Designing a small binder for ribosomal RNA methyltransferase H

The starting design is a 72-residue minibinder modelled against ribosomal RNA large subunit methyltransferase H from an unclassified Ferrovum. All structures and binding outcomes here come from computer predictions of the complex, not from experiments.

Target sequence: MPNWVTLVQEEYLSRLPKDFSVELIEIKPEVRTSGRTTEQILENEAKRITQSLKKDHLTVVLDERGRSISTMQLASLIKDEEELGRSIDFIIGSADGLHHSIKQLANLTITLSPFTLPHGMVRAILCEQLYRSYTILQGHPYHRE

Starting binder: GPLPGESPLERLFRYYREYQELRAAGLRSGADRRRAAELYRQVDDPRPAAKIVIYRYPPPGSEEWRRIRARQ

A model of the two together, with the target as the first chain:
């Protein structure tokens, strides 16, 4: 049975229309075996992440130490990039985080929560916020202000 | 289980709150330790397959957007 993070993700992403498409790309984590440092693990994961990224996309890292943005600021970001015709890649790292090289290449590093949360909850929050951004841009009553 | 009128996200935060309360109480009994473990599996995925993810928004009319539509 899928965990609640997966169920929340599917609930909100399934509500999005074709005109607000969100693609999920999963990057295989490095195996956490003895004898590997965290730096080695994260560096190898960064190589896999970089292979999936595109230089002409806006790269946005979600990190608890990133710049806080509001729901309306996220919706505005999406609207601005839509008007520019640029795709947005929102990156969430594993429980051990992201190699600093990914944060260095990112156009933005943001947080959706002032609190430290489990990785899966950050995913769930982003999915809900992407749906909410869509409703804001369409004037749908889901978002109350 | 879900409560009446509870959104999927509200349910997730309620489970996380319960987990935090058990941790704050010190996890003294085996029952509390088991419940805390169950709740954590619900609010995060501790398995090695817990994934690094990219959520990609391709704007309407983009090449990526057309590729996604073609797969329907």
């Amino acid at each position: 049975m899928p965990n609640w993070v997966t169920l929340v993700q599917e609930e909100y992403l399934s509500r999005l229309p074709k005109d607000f498409s969100v693609e999920l790309i999963e990057i295989k984590p490095e195996v956490r075996t003895s004898g590997r440092t965290t730096e080695q693990i994260l560096e190898n994961e960064a190589k896999r992440i970089t292979q999936s990224l595109k230089k002409d996309h806006l790269t946005v890292v979600l990190d608890e130490r990133g710049r806080s943005i509001s729901t309306m600021q996220l919706a505005s970001l999406i609207k601005d990039e839509e008007e520019l015709g640029r795709s947005i890649d929102f990156i969430i790292g594993s429980a051990d985080g992201l190699h600093h090289s990914i944060k260095q290449l990112a156009n933005l590093t943001i947080t959706l929560s002032p609190f430290t949360l489990p990785h899966g909850m950050v995913r769930a929050i982003l999915c809900e916020q992407l749906y909410r951004s869509y409703t804001i841009l369409q004037g749908h009553p889901y978002h109350r202000e | 289980g879900p409560l009446p009128g509870e959104s999927p996200l509200e349910r997730l935060f309620r489970y996380y709150r319960e987990y935090q309360e058990l941790r704050a109480a010190g996890l003294r009994s085996g029952a509390d330790r088991r419940r805390a473990a169950e709740l954590y599996r619900q609010v995060d995925d501790p398995r090695p397959a817990a994934k690094i993810v990219i959520y990609r928004y391709p704007p309407p009319g983009s090449e990526e957007w057309r590729r996604i539509r073609a797969r329907q």

The binder holds two areas of the target. Its first helix lays L9, L12, F13 and Y16 on a largely hydrophobic patch that includes target W4, V5, Y12, M121 and I125, with binder Q42 also touching W4. Its strand, I52 to Y57, runs between target strands, pairing with E23, I25 and I27 on one side and I88, F90 and I92 on the other. Each mutant is made from, and compared with, the best design so far, called the incumbent. Edits always name binder residues.

Does I68L weaken binding? No, predicted binding looks unaffected. Neither side chain makes steady contact with the target from this spot in the fourth helix, so the swap has little to act on. The starting design remains the incumbent.

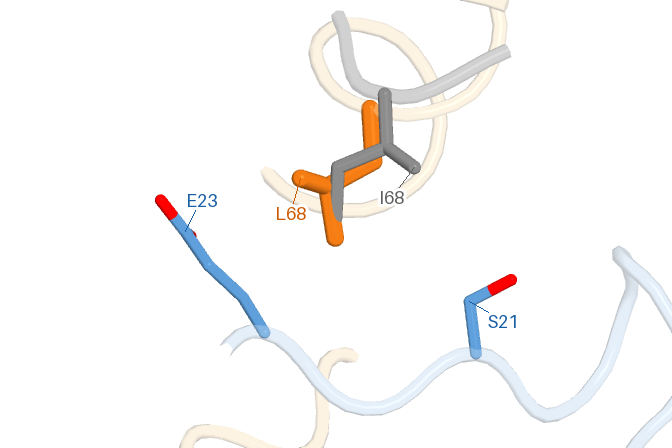
I68L near target S21 and E23, with the old side chain gray, the new one orange and target residues blue. Each close-up shows one of several predicted models, with close polar atoms joined by dashes; only those that persist from model to model count as bonds in the text.

How would binding shift if the binder took on D44N, Y55F and P60R? It is predicted to strengthen. F55 gives up tyrosine's hydrogen bonds to target Q9 and R123 but stays among target V22, L24, I92, L126 and C127, a greasy pocket that plausibly suits a plain ring. N44 still lies against target P118 and trades a hydrogen bond to G120 for one to N3, while R60 loses proline's contact with target E82. No single edit can take the credit, and all three carry forward in the new incumbent.

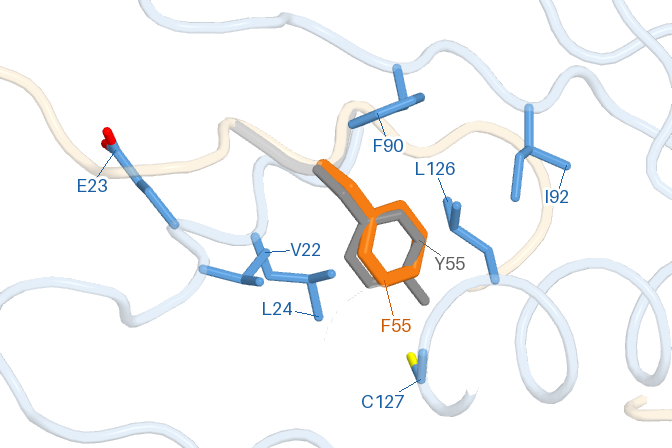
Y55F among target V22, L24, F90, I92, L126 and C127.

Does the binder bind the target better with Q42L? No, the prediction is worse. Leucine keeps the backbone pairing with target W4 and V5 and still leans on W4. It cannot replace the hydrogen bond from glutamine's side chain to the W4 backbone, which may explain the loss.

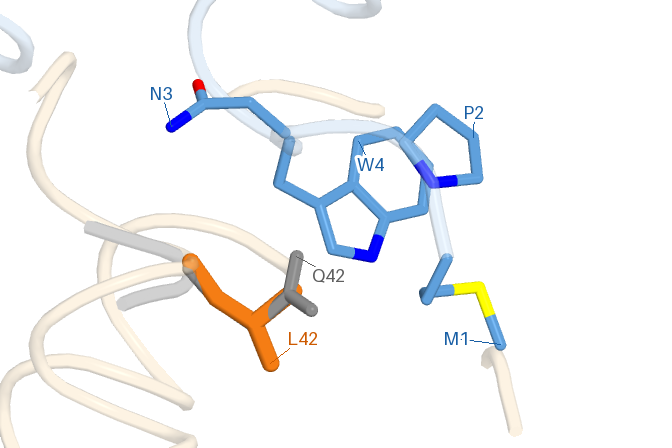
Q42L beside target M1, P2, N3 and W4.

In what direction, if any, would P58Y move binding? Predicted binding stays about where it is. Proline only grazes the target, whereas tyrosine pairs with the backbone of target S21 and hydrogen-bonds to E23. Binder R56 meanwhile loses its salt bridge to that same E23, so the changes may cancel. The incumbent stands.

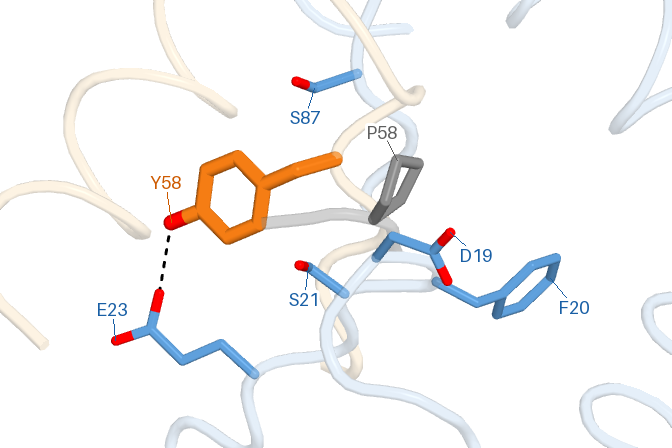
P58Y near target S21, E23 and S87.

Do L9G, F13Y and E63F sacrifice binding strength? Yes, a great deal of it in the model. Glycine removes the side chain that rested on target Y12, I125 and E128. Binder Y13 hydrogen-bonds to E128 instead of covering M121 and I125, and the pose shifts. Position 63 makes no steady contact either way, so lost hydrophobic packing by the first helix is the likely cause.

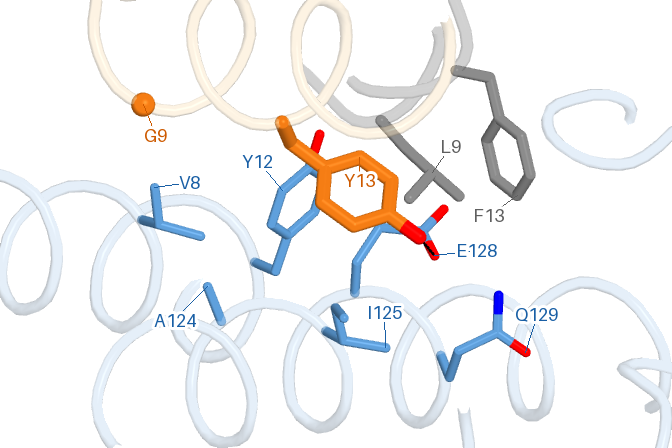
L9G and F13Y near target Y12, I125 and E128, with the old binder laid onto the new pose.

Does Q42F make this a better binder? No, it is predicted to be a worse one. The ring touches target M1 and W4, but glutamine's side-chain hydrogen bond and the backbone pairing with W4 and V5 both disappear. As with leucine, a greasier side chain seems a poor exchange for those bonds.

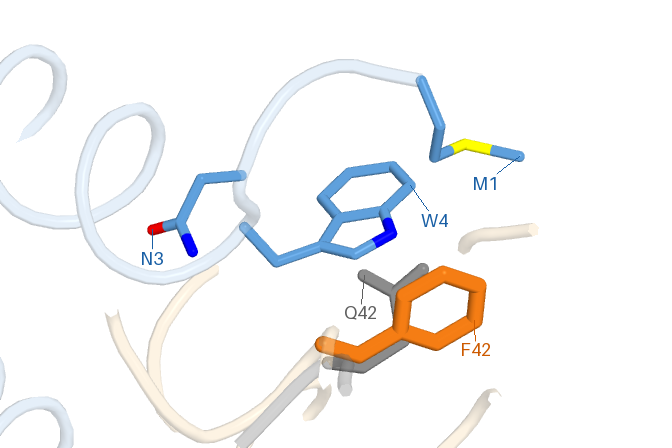
Q42F beside target M1, N3 and W4.

Does L12F weaken binding? Yes, the predicted drop is large. Leucine nestles among target W4, V5, V8 and M121, while phenylalanine keeps only W4 and M121. Binder L9 and F13 also lose hold of target I125, suggesting that the bigger ring props the helix away from its patch.

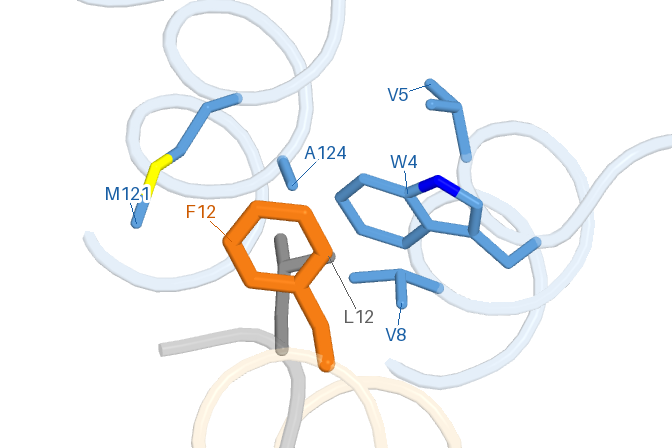
L12F among target W4, V5, V8 and M121.

How would binding shift with P8L, I52K and P58S? It would probably not shift, by the model's estimate. K52 keeps isoleucine's contacts with target I27 and I49 and adds salt bridges to E45 and D96, but comes close to the positive R32. L8 loses a backbone hydrogen bond to target W4, while S58 gains bonds to target S21 and S87. Gains and losses may balance, and the incumbent stays.

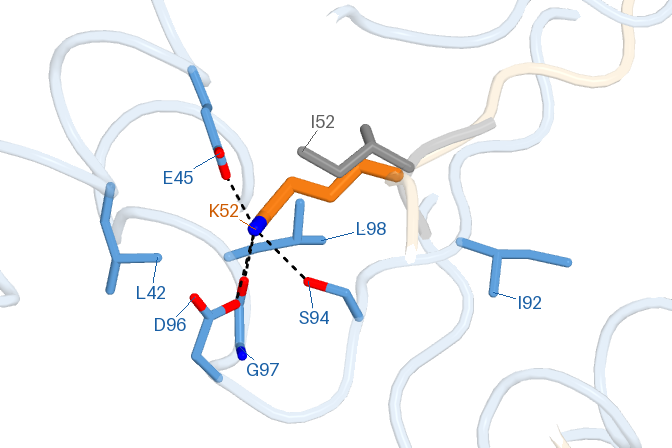
I52K near target E45, S94, D96 and L98.

Does the binder bind better with L12Y? No, it is predicted to bind far worse. The model cannot place this mutant reliably, so there are no new contacts to read. Tyrosine presumably brings phenylalanine's excess bulk, plus a hydroxyl, to the hydrophobic spot between target V5, V8 and M121.

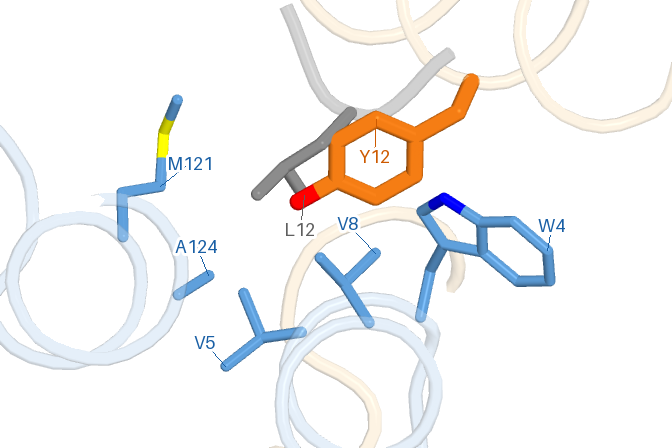
L12Y near target W4, V5, V8 and M121, with the mutant laid onto the earlier design's pose.

In what direction would L12Y, S62T and E63L together move binding? Sharply downward in the prediction. Here a pose does emerge, and the new tyrosine, like phenylalanine, touches target W4 and M121 but misses V5 and V8. Positions 62 and 63 have no steady contacts before or after. Since L12Y alone fares so poorly, it probably accounts for the drop.

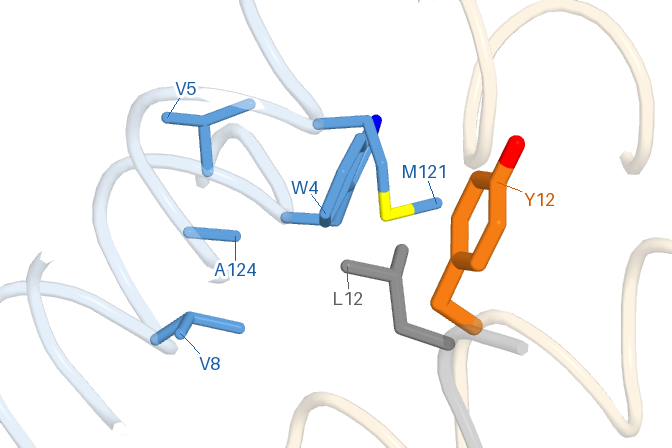
L12Y among target W4, V5, V8 and M121.

Does Y57F sacrifice binding strength? No, predicted strength is preserved. Phenylalanine loses touch with target S21 and L130 but keeps F20, V22 and I78, along with the backbone pairing to I88. The hydroxyl appears dispensable, though removing it gains nothing and the incumbent keeps tyrosine.

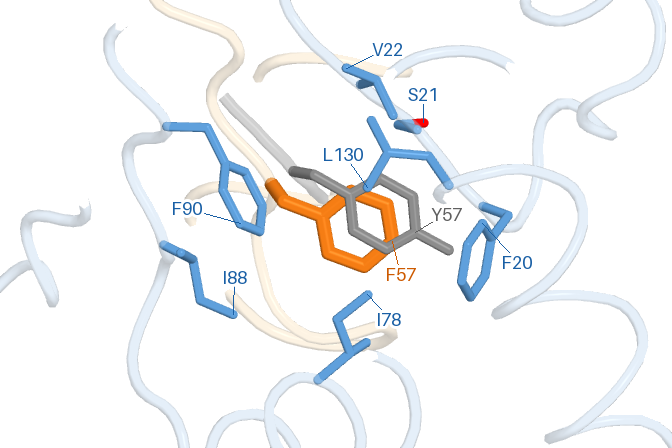
Y57F among target F20, V22, I78 and L130.

Do P8N, F55W and R56L make a better binder? No, the modelled binder is worse. The pose shifts, and W55 lies by target S21 and E23, outside the pocket F55 filled. L56 moves toward target I78 and I88, without arginine's salt bridges to E23 and D89. N8 swaps a hydrogen bond to target W4 for one to E11. An oversized ring or the lost charge could displace the strand, but this mutant cannot separate them.

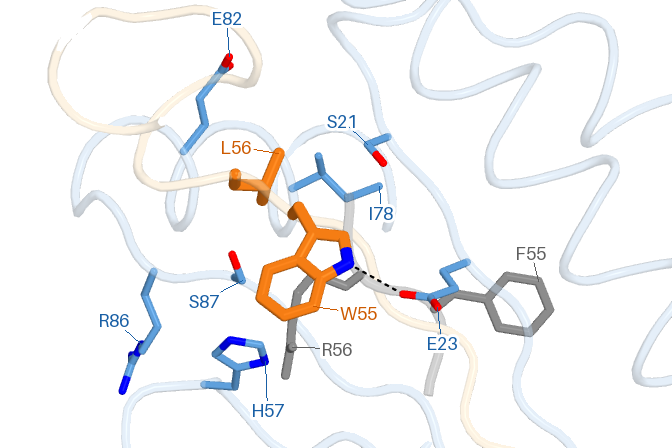
F55W and R56L near target S21, E23, H57 and I78, with the old binder laid onto the new pose.

Do L9K, I52S and Y57E weaken binding? Yes, severely in the prediction, which yields no trustworthy pose. The old side chains lay on target Y12 and I125, on I27 and I49, and on F20 and I78, respectively. Making all three polar or charged probably undermines both areas of contact, though each edit's share is unknown.

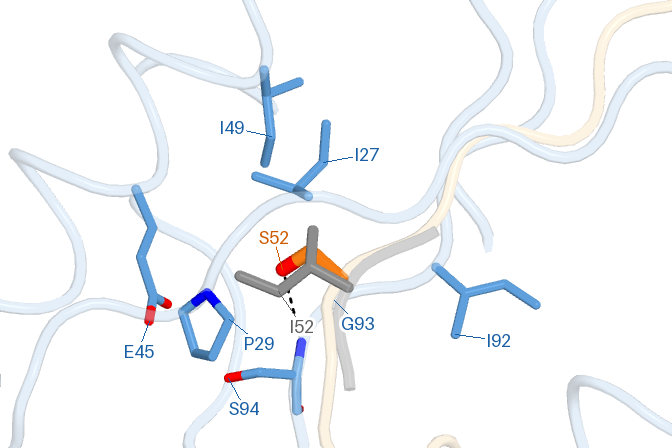
I52S near target I27, P29, E45 and I49.

How would binding shift with Q42H, Y57K and P59S? The model expects it to weaken. H42 hydrogen-bonds to target W4 but loses the backbone pairing with W4 and V5. K57 still reaches target F20, V22 and I78 and adds a salt bridge to E82, while S59 gains hydrogen bonds to target G85 and S87. Earlier results at position 42 make histidine a suspect, without isolating it.

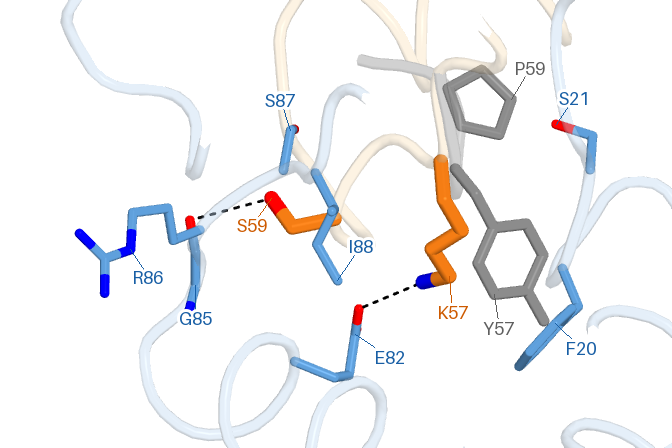
Y57K and P59S near target F20, E82, G85 and S87.

Does the binder bind better with L9V, D45E and R56A? No, the computed result is far worse, with no dependable pose. Valine shortens a side chain that rested on target Y12 and I125. Glutamate lengthens one that bonded to target T6 and R123. Alanine removes the salt bridges to target E23 and D89. Any of these could contribute.

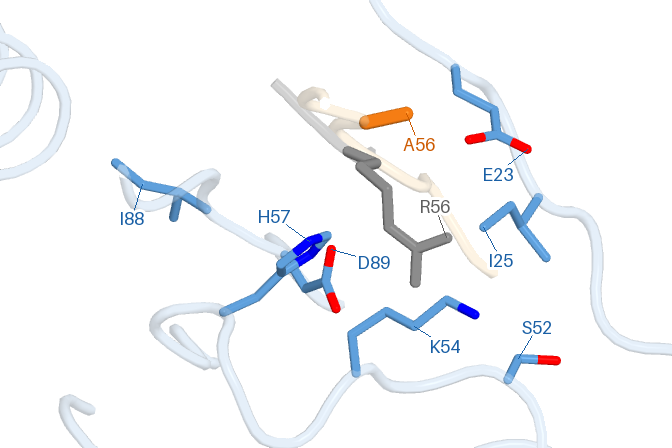
R56A near target E23, H57 and D89, with the mutant laid onto the earlier design's pose.

In what direction, if any, would A50Q move binding? Downward, according to the model. Alanine's backbone hydrogen-bonds to target R123, whereas glutamine makes no steady contact. The larger side chain may unsettle this short third helix, but the contacts do not show how.

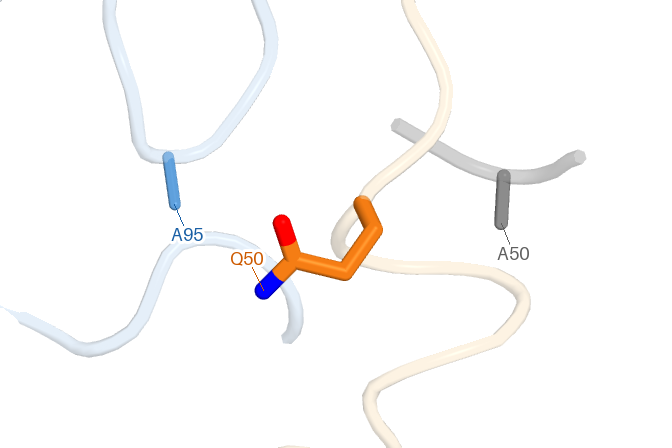
A50Q near target A95, with the old binder laid onto the new pose.

Does A49Y sacrifice binding strength? No, it is predicted to hold about level. Alanine just brushes target E26, while tyrosine settles against P29. Elsewhere binder K51 loses a hydrogen bond to target H119 and R56 loses its salt bridge to target E23, perhaps offsetting the gain. The incumbent is unchanged.

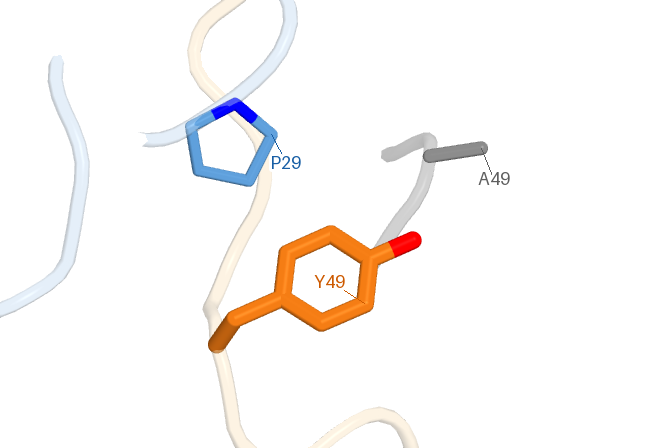
A49Y beside target P29, with the old binder laid onto the new pose.

Does P48I make this a better binder? Yes, the prediction says it does. Proline scarcely reaches target P29, whereas isoleucine lies against target R123, whose long side chain offers a nonpolar surface. Binder A49 gains a backbone bond with target A95, and K51 a salt bridge to target E26. Removing proline's constraint may let this segment seat better. This mutant becomes the incumbent.

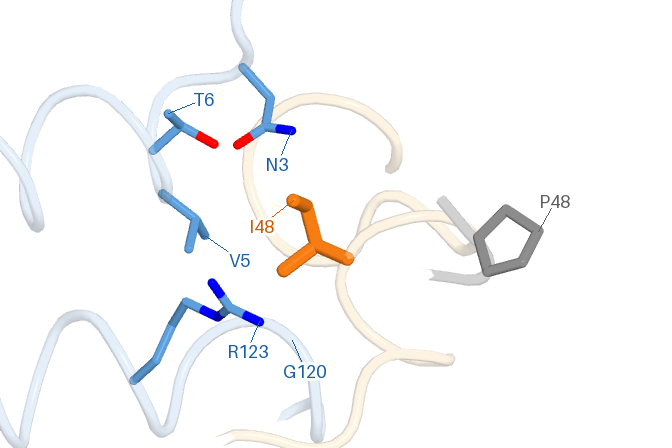
P48I near target V5, T6, G120 and R123, with the old binder laid onto the new pose.

Do Q42M, N44T and V53L weaken binding? Yes, the predicted loss is large. M42 touches only target M1, giving up every bond to W4 and V5. T44 loses the hydrogen bond to target G120 and hardly meets P118. L53 keeps its backbone pairing with target I92 but no longer packs against it. The losses span both areas and cannot be pinned on one edit.

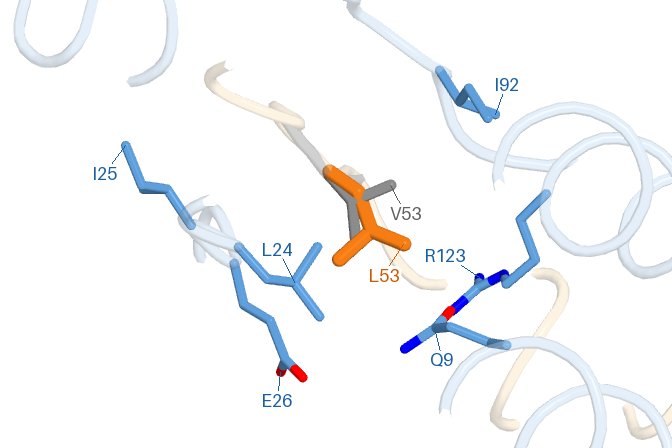
V53L among target L24, E26, I92 and R123.

The best design overall carries D44N, P48I, Y55F and P60R. It is predicted to bind far better than the start, and its interface is modelled with confidence.

Final binder: GPLPGESPLERLFRYYREYQELRAAGLRSGADRRRAAELYRQVNDPRIAAKIVIFRYPPRGSEEWRRIRARQ

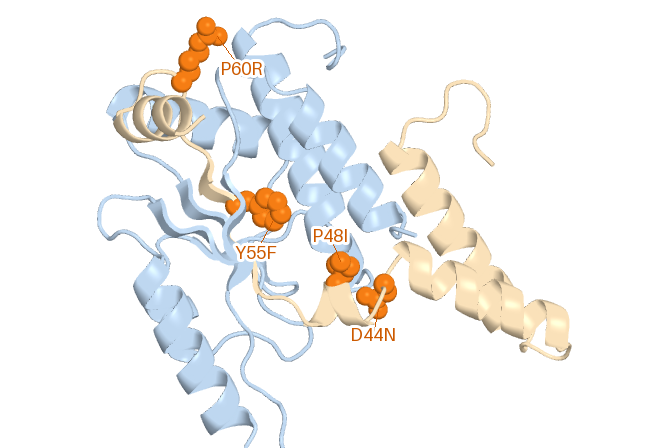
The final complex, with the target pale blue, the binder pale orange and side chains that differ from the start shown as orange spheres.

The predictions favor a binder that keeps both its helix and its strand seated. On the helix, they favor leucine at position 12 against target W4, V5, V8 and M121, flanked by hydrophobic L9 and F13. They also favor glutamine at 42 for its bond to the target W4 backbone, small alanine at 50, and isoleucine at 48 against target R123.

On the strand, the favored design pairs its backbone on both sides and points V53, F55 and an aromatic residue at 57 into hydrophobic surroundings, with positive R56 near target D89 and E23. Support for several of these choices, as for L9 and F13, comes only from combined edits. Positions 49, 58 and 68 tolerate the swaps tried, without predicted gain. The clearest things to avoid are aromatic rings at 12, hydrophobic replacements at 42, and stripping several hydrophobic anchors at once.